The starting design is an antibody Fv that sits against a eukaryotic acyl-CoA binding protein 4, with both VH and VL reaching the target near its N-terminal end. Nothing here rests on a binding measurement: every structure and every effect is a prediction.

Target sequence: MVSFEEAAELAKNFSKKPTDSEFLEFYGLFKQATVGDVNIDKPGILDLKKKAMYEAWNAHKGLSKDAAKEAYVKVYEKYAPKYA

Starting design: VH: EVQLLESGGGLVQPGGSLRLSCAASGFTVKDSSMSWVRQAPGKGLEWVSSIDRMYGDIYYADSVKGRFTISRDNSKNTLYLQMNSLRAEDTAVYYCARFDPRLRSSDSKNYVWGQGTTVTVSS VL: QAVLTQPASLSASPGASASLTCTLRSGISVGDFSIYWYQQKPGSPPQYLLRYYSDSNKQQGSGVPSRFSGSKDASANAGILLISGLQSEDEADYYCMILHNTRYVFGGGTKLTVL

Predicted structure:
Amino acid sequence: MVSFEEAAELAKNFSKKPTDSEFLEFYGLFKQATVGDVNIDKPGILDLKKKAMYEAWNAHKGLSKDAAKEAYVKVYEKYAPKYA
Amino acid sequence: EVQLLESGGGLVQPGGSLRLSCAASGFTVKDSSMSWVRQAPGKGLEWVSSIDRMYGDIYYADSVKGRFTISRDNSKNTLYLQMNSLRAEDTAVYYCARFDPRLRSSDSKNYVWGQGTTVTVSS
Amino acid sequence: QAVLTQPASLSASPGASASLTCTLRSGISVGDFSIYWYQQKPGSPPQYLLRYYSDSNKQQGSGVPSRFSGSKDASANAGILLISGLQSEDEADYYCMILHNTRYVFGGGTKLTVL
């Protein structure tokens, strides 16, 4: 079982690229774990990539940083066999 | 085989600009995590900036944020560092580096440094 | 408070061992990080030596002799680079590095003198 810090380093450097949906699963939890609740303005509707990233992060609003770290490690463990 | 070659260093006045280049061979910059690291004369290593491989996330040291811009040109397999509003404390050898730690890789080509290019900021 | 602290210098005799420490500041734990080690000789860029997270999660750099090894001292909150069987060519500066909050952080470096 690896720490959040190790999992984050490894997930950013997977040998294969995750799907967009899988990336957003990591991204949302990573931002909640490192920053906390979303702290940026909602992007405009024409920037679909930024909007999806905002929504993935905002979905975890209220989750503590420690809880987000634990959830991130579980997502890493879920995908590591496929991508590591 | 895996090589990084920096260029674009030189002497500039405070407030000036320089663009550093890092030509890569033996691997694809687009698919790698790449970094700039600098070393002031007689001092230690200081991380400057990185671009991550997957979605191109970009990070900067606080000391350069807002003044430096990392970028890449995938058609030329080249990493860049645009340095604006240069200060005396930016004087250093600037290294291009591949920091690409993969969990199951034993290939040391994931941790390669260039030879460096010297930037001198002086009146 | 620096994130990583290394002693400025260390001396050891040929054939002996040197134990180079890389201490993390309070508030972060060495057990959570991969510790990267680099060697730099005068006039040359740094060269990757090894990474250590745990005995089952580590990597030796290509061509790096097995007399270089990594470990951790949890009670000191420190990463350790052990160099056994010291040779004159091991005289160099040694840097540790971690990835902390999306940023690579280097220690200040240790100058190893082989007397």
């Amino acid at each position: 079982m690896v720490s959040f810090e190790e999992a984050a380093e490894l997930a950013k450097n997977f040998s294969k690229k995750p799907t967009d949906s899988e990336f957003l699963e990591f991204y949302g939890l990573f931002k909640q774990a490192t920053v906390g609740d979303v702290n940026i303005d909602k992007p405009g509707i024409l920037d679909l990539k930024k909007k999806a990233m905002y929504e993935a992060w905002n979905a975890h609003k209220g989750l503590s940083k420690d809880a987000a770290k634990e959830a991130y490690v579980k997502v890493y463990e879920k995908y590591a066999p496929k991508y590591a | 085989e895996v090589q990084l070659l920096e260029s674009g260093g030189g002497l500039v006045q405070p407030g000036g600009s320089l663009r550093l280049s890092c030509a890569a061979s033996g691997f694809t910059v687009k698919d790698s995590s790449m970094s700039w690291v600098r070393q002031a004369p007689g001092k230690g290593l200081e991380w400057v900036s990185s671009i991550d491989r997957m979605y191109g996330d970009i990070y900067y040291a606080d000391s350069v944020k807002g003044r430096f811009t990392i970028s890449r040109d995938n058609s030329k397999n080249t990493l860049y560092l645009q340095m604006n509003s240069l200060r005396a404390e930016d004087t250093a050898v600037y290294y291009c580096a591949r920091f690409d730690p993969r969990l199951r890789s034993s290939d040391s080509k994931n941790y390669v440094w260039g030879q460096g290019t010297t930037v001198t900021v002086s009146s | 408070q620096a994130v990583l602290t290394q002693p400025a210098s260390l001396s050891a005799s040929p054939g002996a061992s040197a134990s180079l420490t890389c201490t993390l500041r309070s508030g972060i734990s060495v057990g959570d990080f991969s510790i990267y080690w680099y060697q730099q000789k005068p006039g040359s860029p740094p060269q990757y030596l090894l990474r250590y997270y745990s005995d089952s999660n580590k990597q030796q750099g290509s061509g790096v002799p097995s007399r270089f090894s990594g470990s951790k001292d949890a009670s000191a909150n420190a990463g350790i680079l052990l160099i056994s069987g010291l040779q004159s060519e091991d005289e160099a500066d040694y840097y540790c590095m971690i990835l902390h909050n999306t940023r690579y952080v280097f220690g200040g470096g240790t100058k190893l003198t082989v007397l």

Numbering is sequential along each chain, and residues without a VH or VL label belong to the target. VL covers an acidic stretch of helix: VL Ser34, VL Arg51 and VL Asn57 engage Glu6, and VL Tyr36 hydrogen-bonds to Glu9. CDR-H3 lies over Glu9, Leu10 and Asn13, while CDR-H2 reaches the loop around Pro18 and, beyond it, Phe23. Each candidate is compared with the parent sequence, the best design so far.

Problem: What happens when VH Y55L and VH R104K are made together?

Solution: Predicted binding is far weaker. In the parent sequence, VH Tyr55 hydrogen-bonds to the Pro18 backbone and rests against Phe23, while VH Arg104 touches Ala84. Leucine has neither ring nor hydroxyl, which may be the cost, but the candidate cannot be placed reliably on the target and neither mutation is tested alone.

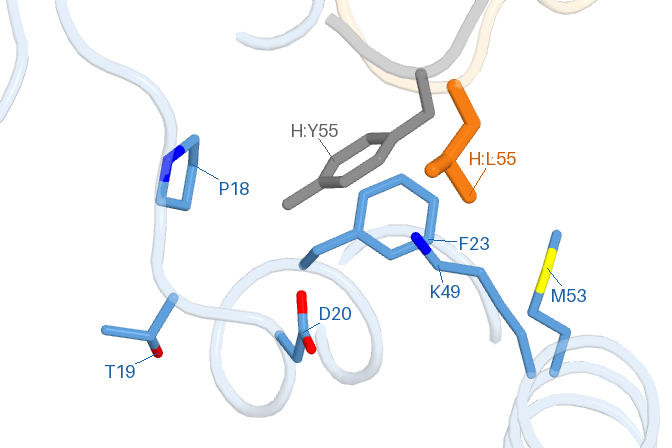
VH Y55L near target Pro18, Phe23 and Met53, with the old side chain gray, the new one orange and target residues blue. Only one of the repeated predictions is pictured each time, with dashes for its possible hydrogen bonds; some don't hold up in repeat predictions, and the text doesn't count them.

Problem: VH Gly56 makes no lasting contact with the target. What does VH G56E do?

Solution: Predicted affinity is essentially unchanged. The glutamate only grazes Lys49, probably too loosely for their opposite charges to matter. Glycine stays.

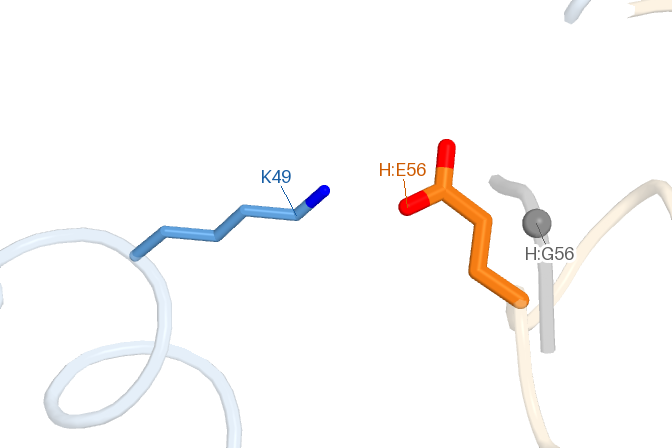
VH G56E beside target Lys49.

Problem: How does VH D100V, in CDR-H3, affect the complex?

Solution: It is predicted to strengthen binding, and this candidate becomes the parent sequence. The aspartate hardly reaches Asn13, whereas valine packs against it. Elsewhere, VH Arg102 gains a hydrogen bond to the Asn13 backbone, VH Asp57 a salt bridge to Lys31 and VH Tyr55 a contact with Lys12, although VH Met54 leaves Pro18 and VL Thr102 leaves Phe30. Replacing a negative charge with a compact nonpolar group plausibly lets the loop settle against this acidic helix.

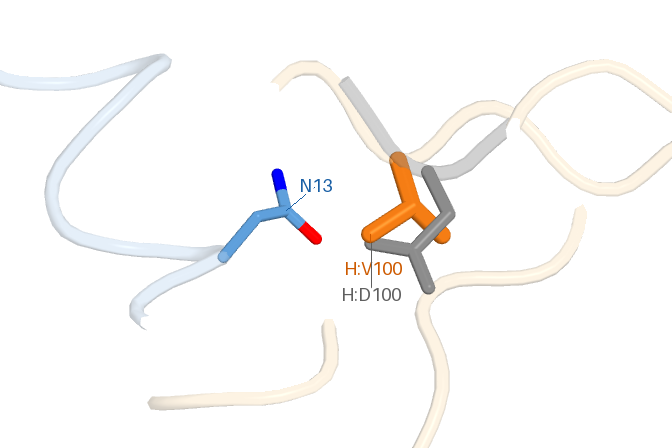
VH D100V beside target Asn13.

Problem: What follows from pairing VH R53G with VH P101K?

Solution: Predicted affinity increases, and both mutations are carried forward. VH Pro101 simply lies against Glu9 and Asn13, but lysine forms salt bridges with Glu6 and Glu9 and packs against Glu9 and Leu10. VH Gly53 gives up the arginine's hydrogen bond to the Phe14 backbone, and the salt bridge from VL Arg51 to Glu6 is among the other losses. Charge pairing by the lysine is the likeliest source of the gain, though glycine's share cannot be separated out.

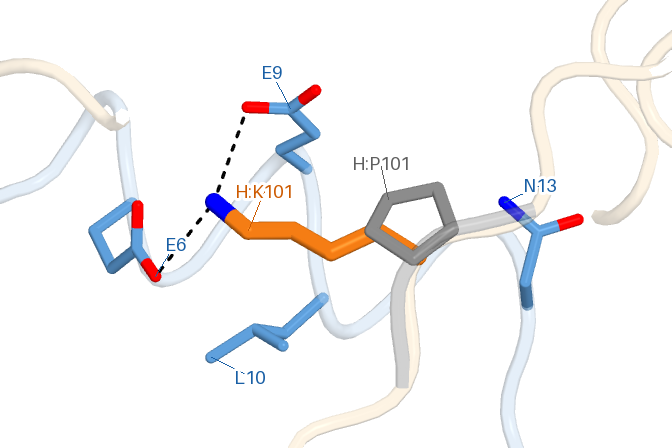
VH P101K with target Glu6, Glu9, Leu10 and Asn13.

Problem: Suppose VH M54W is combined with VH V100P. Which way does the prediction move?

Solution: Predicted binding is weaker, so neither is kept. VH Met54 lies among Lys12, Phe23 and Phe26, with a backbone hydrogen bond to Lys12. Tryptophan instead sits along Lys16, Lys17 and Pro18 and bonds to the Phe14 backbone, while neighboring VH Tyr55 loses Tyr27 and Phe30. Proline retains little of valine's contact with Asn13. Tryptophan may be too large for the methionine's site, but either mutation could be responsible.

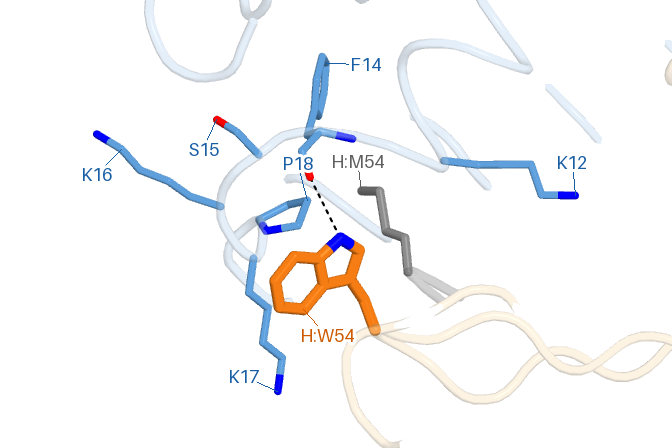
VH M54W, with the old binder laid onto the new pose, near target Lys12, Phe14, Lys16, Lys17 and Pro18.

Problem: Does VH S33N, in CDR-H1, make a difference?

Solution: Predicted binding stays about the same, and serine remains. Either side chain hydrogen-bonds to Asn13, so one small polar group seems to stand in for another. VH Tyr55 regains contact with Lys12, to no evident benefit.

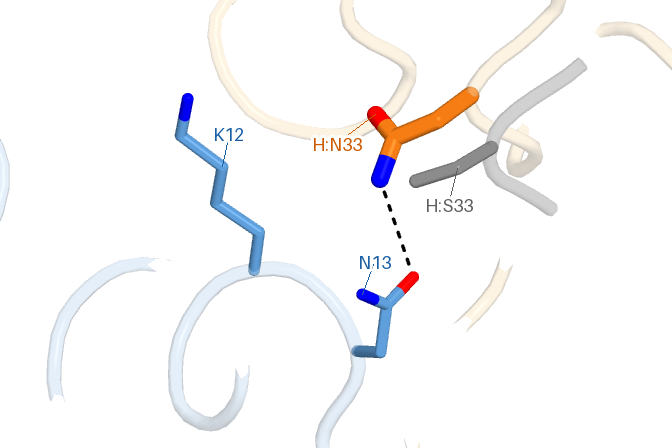
VH S33N with target Lys12 and Asn13.

Problem: What is the combined effect of VH M54F, VH R104G and VH S105K?

Solution: Predicted binding is stronger, and all three enter the parent sequence. Phenylalanine keeps methionine's packing with Lys12 and Phe23 and adds Ala11 and Pro18, while giving up Phe26 and the backbone hydrogen bond. VH Tyr55 picks up Lys12, and VL Arg51 recovers its salt bridge to Glu6. VH Arg104 only brushes Ala84 beforehand, and neither VH Gly104 nor VH Lys105 holds a contact. This suggests that the phenyl ring suits the largely hydrophobic site, although indirect help from the CDR-H3 mutations remains possible.

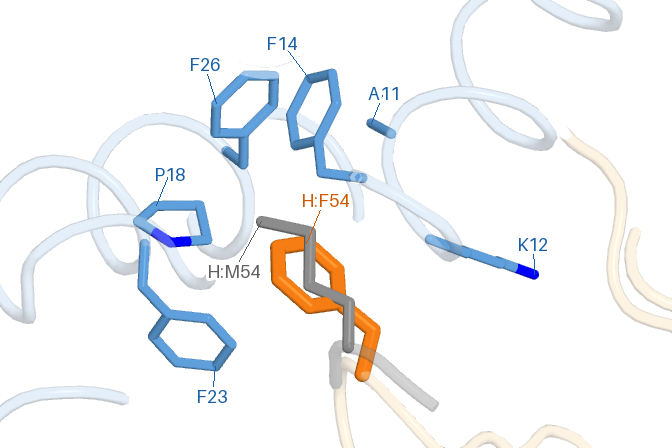
VH M54F among target Ala11, Lys12, Pro18, Phe23 and Phe26.

Problem: How does a candidate with two new arginines, VH D52R and VL N57R, fare?

Solution: Predicted affinity decreases, and the pair is dropped. VH Asp52 rests against Lys12, but arginine there finds no stable partner, and VH Phe54 shifts from Ala11, Lys12 and Phe23 toward Ser15 and Lys16. VL Arg57 touches Val2 in place of asparagine's hydrogen bond to Glu6. A long positive side chain near Lys12 may dislodge CDR-H2, though the VL mutation could also contribute.

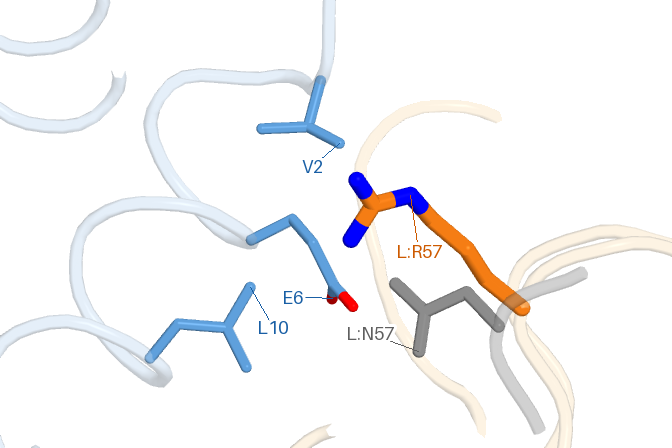
VL N57R with target Val2, Glu6 and Leu10.

Problem: And what of VL S34H together with VL T102V?

Solution: The pair is predicted to weaken binding greatly. In the parent sequence, which stands, VL Ser34 hydrogen-bonds to Glu6 and VL Thr102 lies against target Thr34. Histidine might crowd a site that fits serine, but the candidate has no trustworthy pose, so its contacts cannot explain the result.

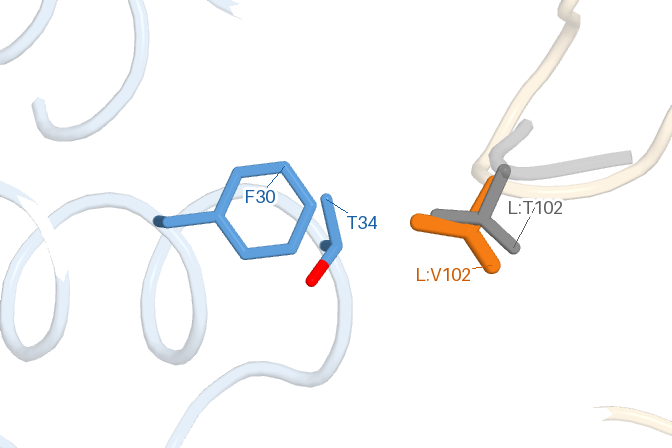
VL T102V near target Phe30 and Thr34.

Problem: What comes of VH V100T with VL L99F?

Solution: Predicted binding is weaker, and neither is adopted. Threonine meets Asn13 as valine does. Phenylalanine keeps leucine's contact with Glu9 and extends to Lys12, which VH Tyr55 loses. The contacts offer no clear cause; threonine's polarity and competition around Lys12 are both possibilities.

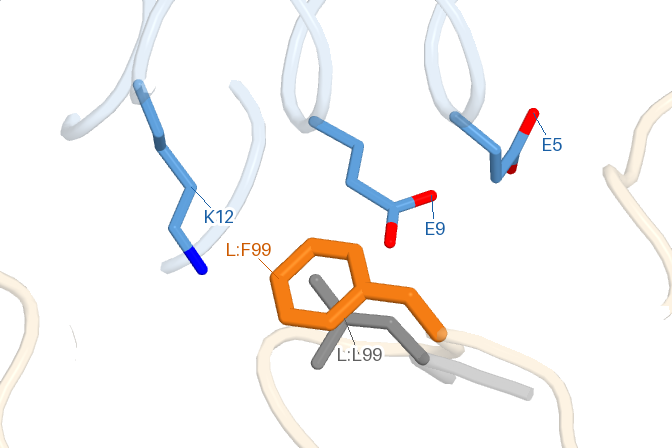
VL L99F with target Glu5, Glu9 and Lys12.

Problem: VL Phe33 lies against Glu5. What does VL F33K do?

Solution: Predicted affinity decreases, so phenylalanine stays. The lysine still packs against Glu5 and even forms a salt bridge with it. An exposed ion pair may gain little over contact with water, and the ring may help shape CDR-L1. A new salt bridge alone does not guarantee a better design.

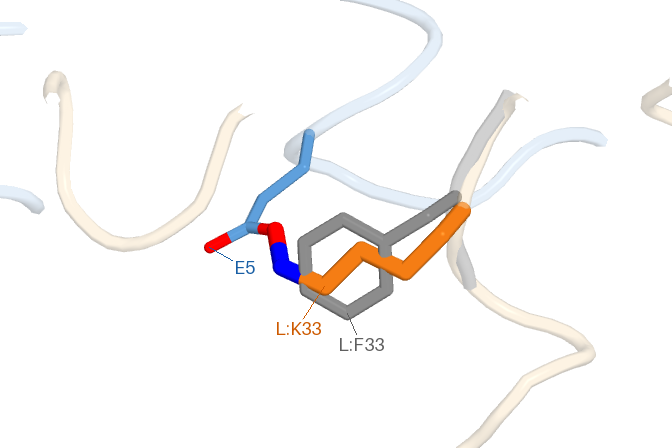
VL F33K beside target Glu5.

Problem: How does VH S33N behave in the current parent sequence?

Solution: Once more, predicted affinity holds about level. Here serine has no persistent contact and asparagine supplies a hydrogen bond to Asn13, yet that bond apparently adds little, perhaps because it replaces one to water. The mutation is not retained.

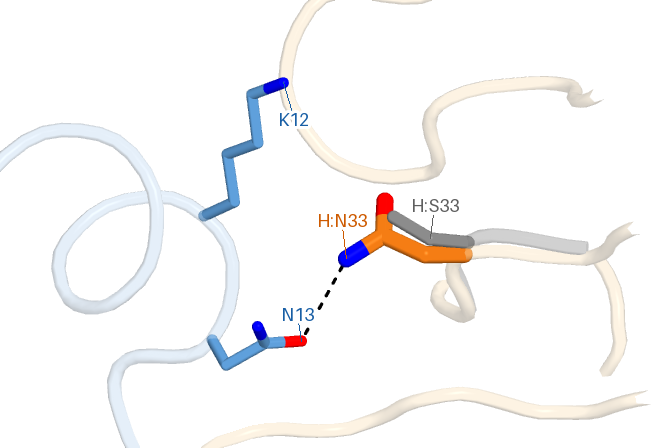
VH S33N near target Lys12 and Asn13.

Problem: Take VH D57E, VH K101P and VL Y36R together. What is the result?

Solution: They are predicted to weaken binding and are set aside. VH Glu57 preserves the salt bridge to Lys31, and VL Arg36 replaces tyrosine's hydrogen bond and packing at Glu9 with a salt bridge. Proline, however, loses lysine's hold on Glu6, Glu9 and Leu10 and scarcely meets Asn13, and VH Arg102 loses its bond to the Asn13 backbone. Removing the lysine is the probable cost, though it is not isolated.

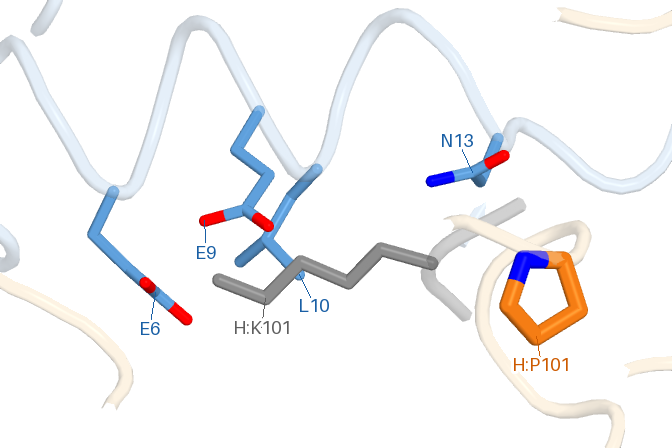
VH K101P with target Glu6, Glu9, Leu10 and Asn13.

Problem: What happens with VL N57L alone, in CDR-L2?

Solution: There is no appreciable change in predicted binding, and asparagine stays. Leucine only skims Val2 and Glu6, so the hydrogen bond to Glu6 disappears, as does the salt bridge from VL Arg51. Those contacts seem dispensable, perhaps because Glu6 has other partners, including VH Lys101.

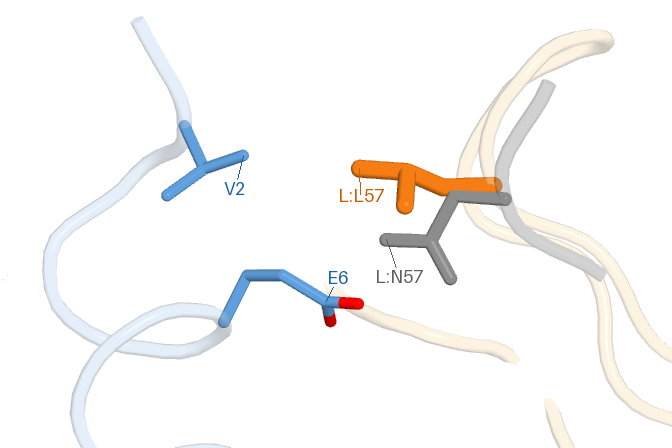
VL N57L near target Val2 and Glu6.

Problem: Where do VH G56E, VH K101P and VH R102L lead?

Solution: Predicted affinity decreases, leaving the parent sequence in place. VH Glu56 now forms a salt bridge with Lys49. Proline keeps contact with Glu9 and the backbone hydrogen bond to Asn13 but cannot pair with the glutamates' charges, and leucine loses arginine's packing and hydrogen bond at Asn13. The CDR-H3 losses appear to outweigh the new bridge.

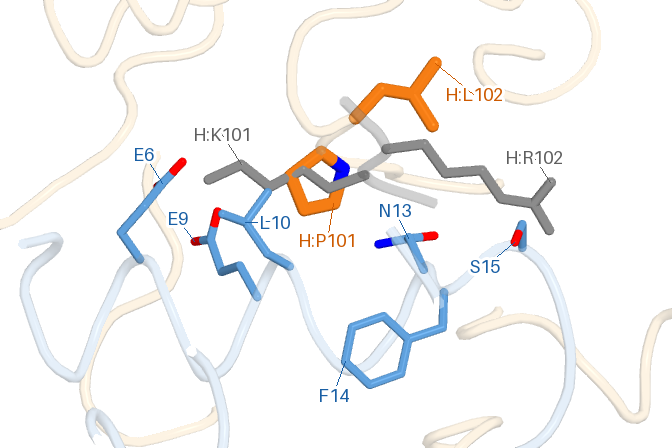
VH K101P and VH R102L with target Glu6, Glu9, Leu10, Asn13 and Ser15.

Problem: VL Asp32 sits near Glu5, another negative charge. What is the effect of VL D32N?

Solution: Predicted binding is much the same, and the mutation is not kept. Asparagine preserves the packing and backbone hydrogen bond with Ser3 while removing the like charge, which suggests that the repulsion costs little.

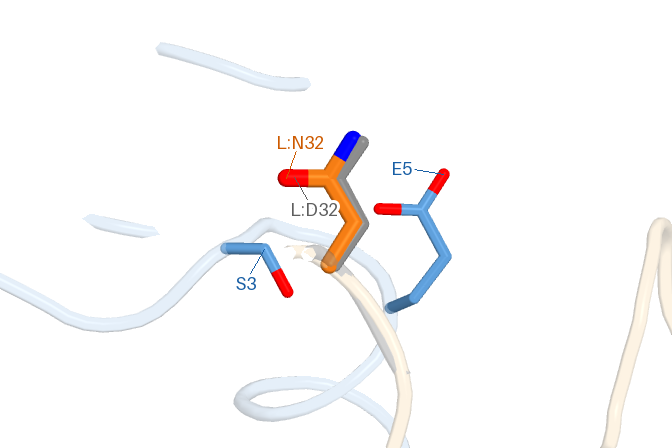
VL D32N with target Ser3 and Glu5.

The best design overall carries R53G, M54F, D100V, P101K, R104G and S105K, all in VH. Its predicted binding is far stronger than that of the starting design, and its interface is modelled with confidence.

Final design: VH: EVQLLESGGGLVQPGGSLRLSCAASGFTVKDSSMSWVRQAPGKGLEWVSSIDGFYGDIYYADSVKGRFTISRDNSKNTLYLQMNSLRAEDTAVYYCARFVKRLGKSDSKNYVWGQGTTVTVSS VL: QAVLTQPASLSASPGASASLTCTLRSGISVGDFSIYWYQQKPGSPPQYLLRYYSDSNKQQGSGVPSRFSGSKDASANAGILLISGLQSEDEADYYCMILHNTRYVFGGGTKLTVL

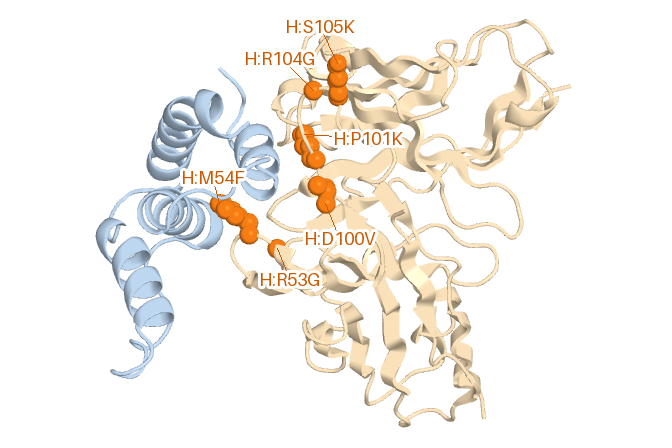
The whole final complex, with the target pale blue, the binder pale orange and side chains that differ from the start as orange spheres.

What, then, does this target want from a binder? Along its acidic helix, the predictions favor a CDR-H3 with compact, nonpolar VH Val100 against Asn13, positive VH Lys101 reaching Glu6 and Glu9, and VH Arg102 bonding to the Asn13 backbone. On the neighboring hydrophobic surface they favor aromatic rings: VH Phe54 against Ala11, Lys12, Pro18 and Phe23, and VH Tyr55 among Phe23, Phe26, Tyr27 and Phe30, hydrogen-bonded to Tyr72. Beside them, acidic VH Asp52 and VH Asp57 meet Lys12 and Lys31. In VL, they favor keeping aromatic VL Phe33 at Glu5, small polar VL Ser34 at Glu6 and VL Tyr36 at Glu9. Of the retained mutations, only VH D100V is tested alone, so the other assignments are inferences.

The predictions disfavor lysine at VL 33. With less certainty, because these mutations come in combinations, they also disfavor leucine at VH 55 or VH 102, tryptophan at VH 54, arginine at VH 52, proline at VH 100 or VH 101, and histidine at VL 34. The single mutations tried at VH 33, VH 56, VL 32 and VL 57 barely alter predicted affinity, so the predictions favor attending first to charge pairing in CDR-H3 and aromatic fit in CDR-H2.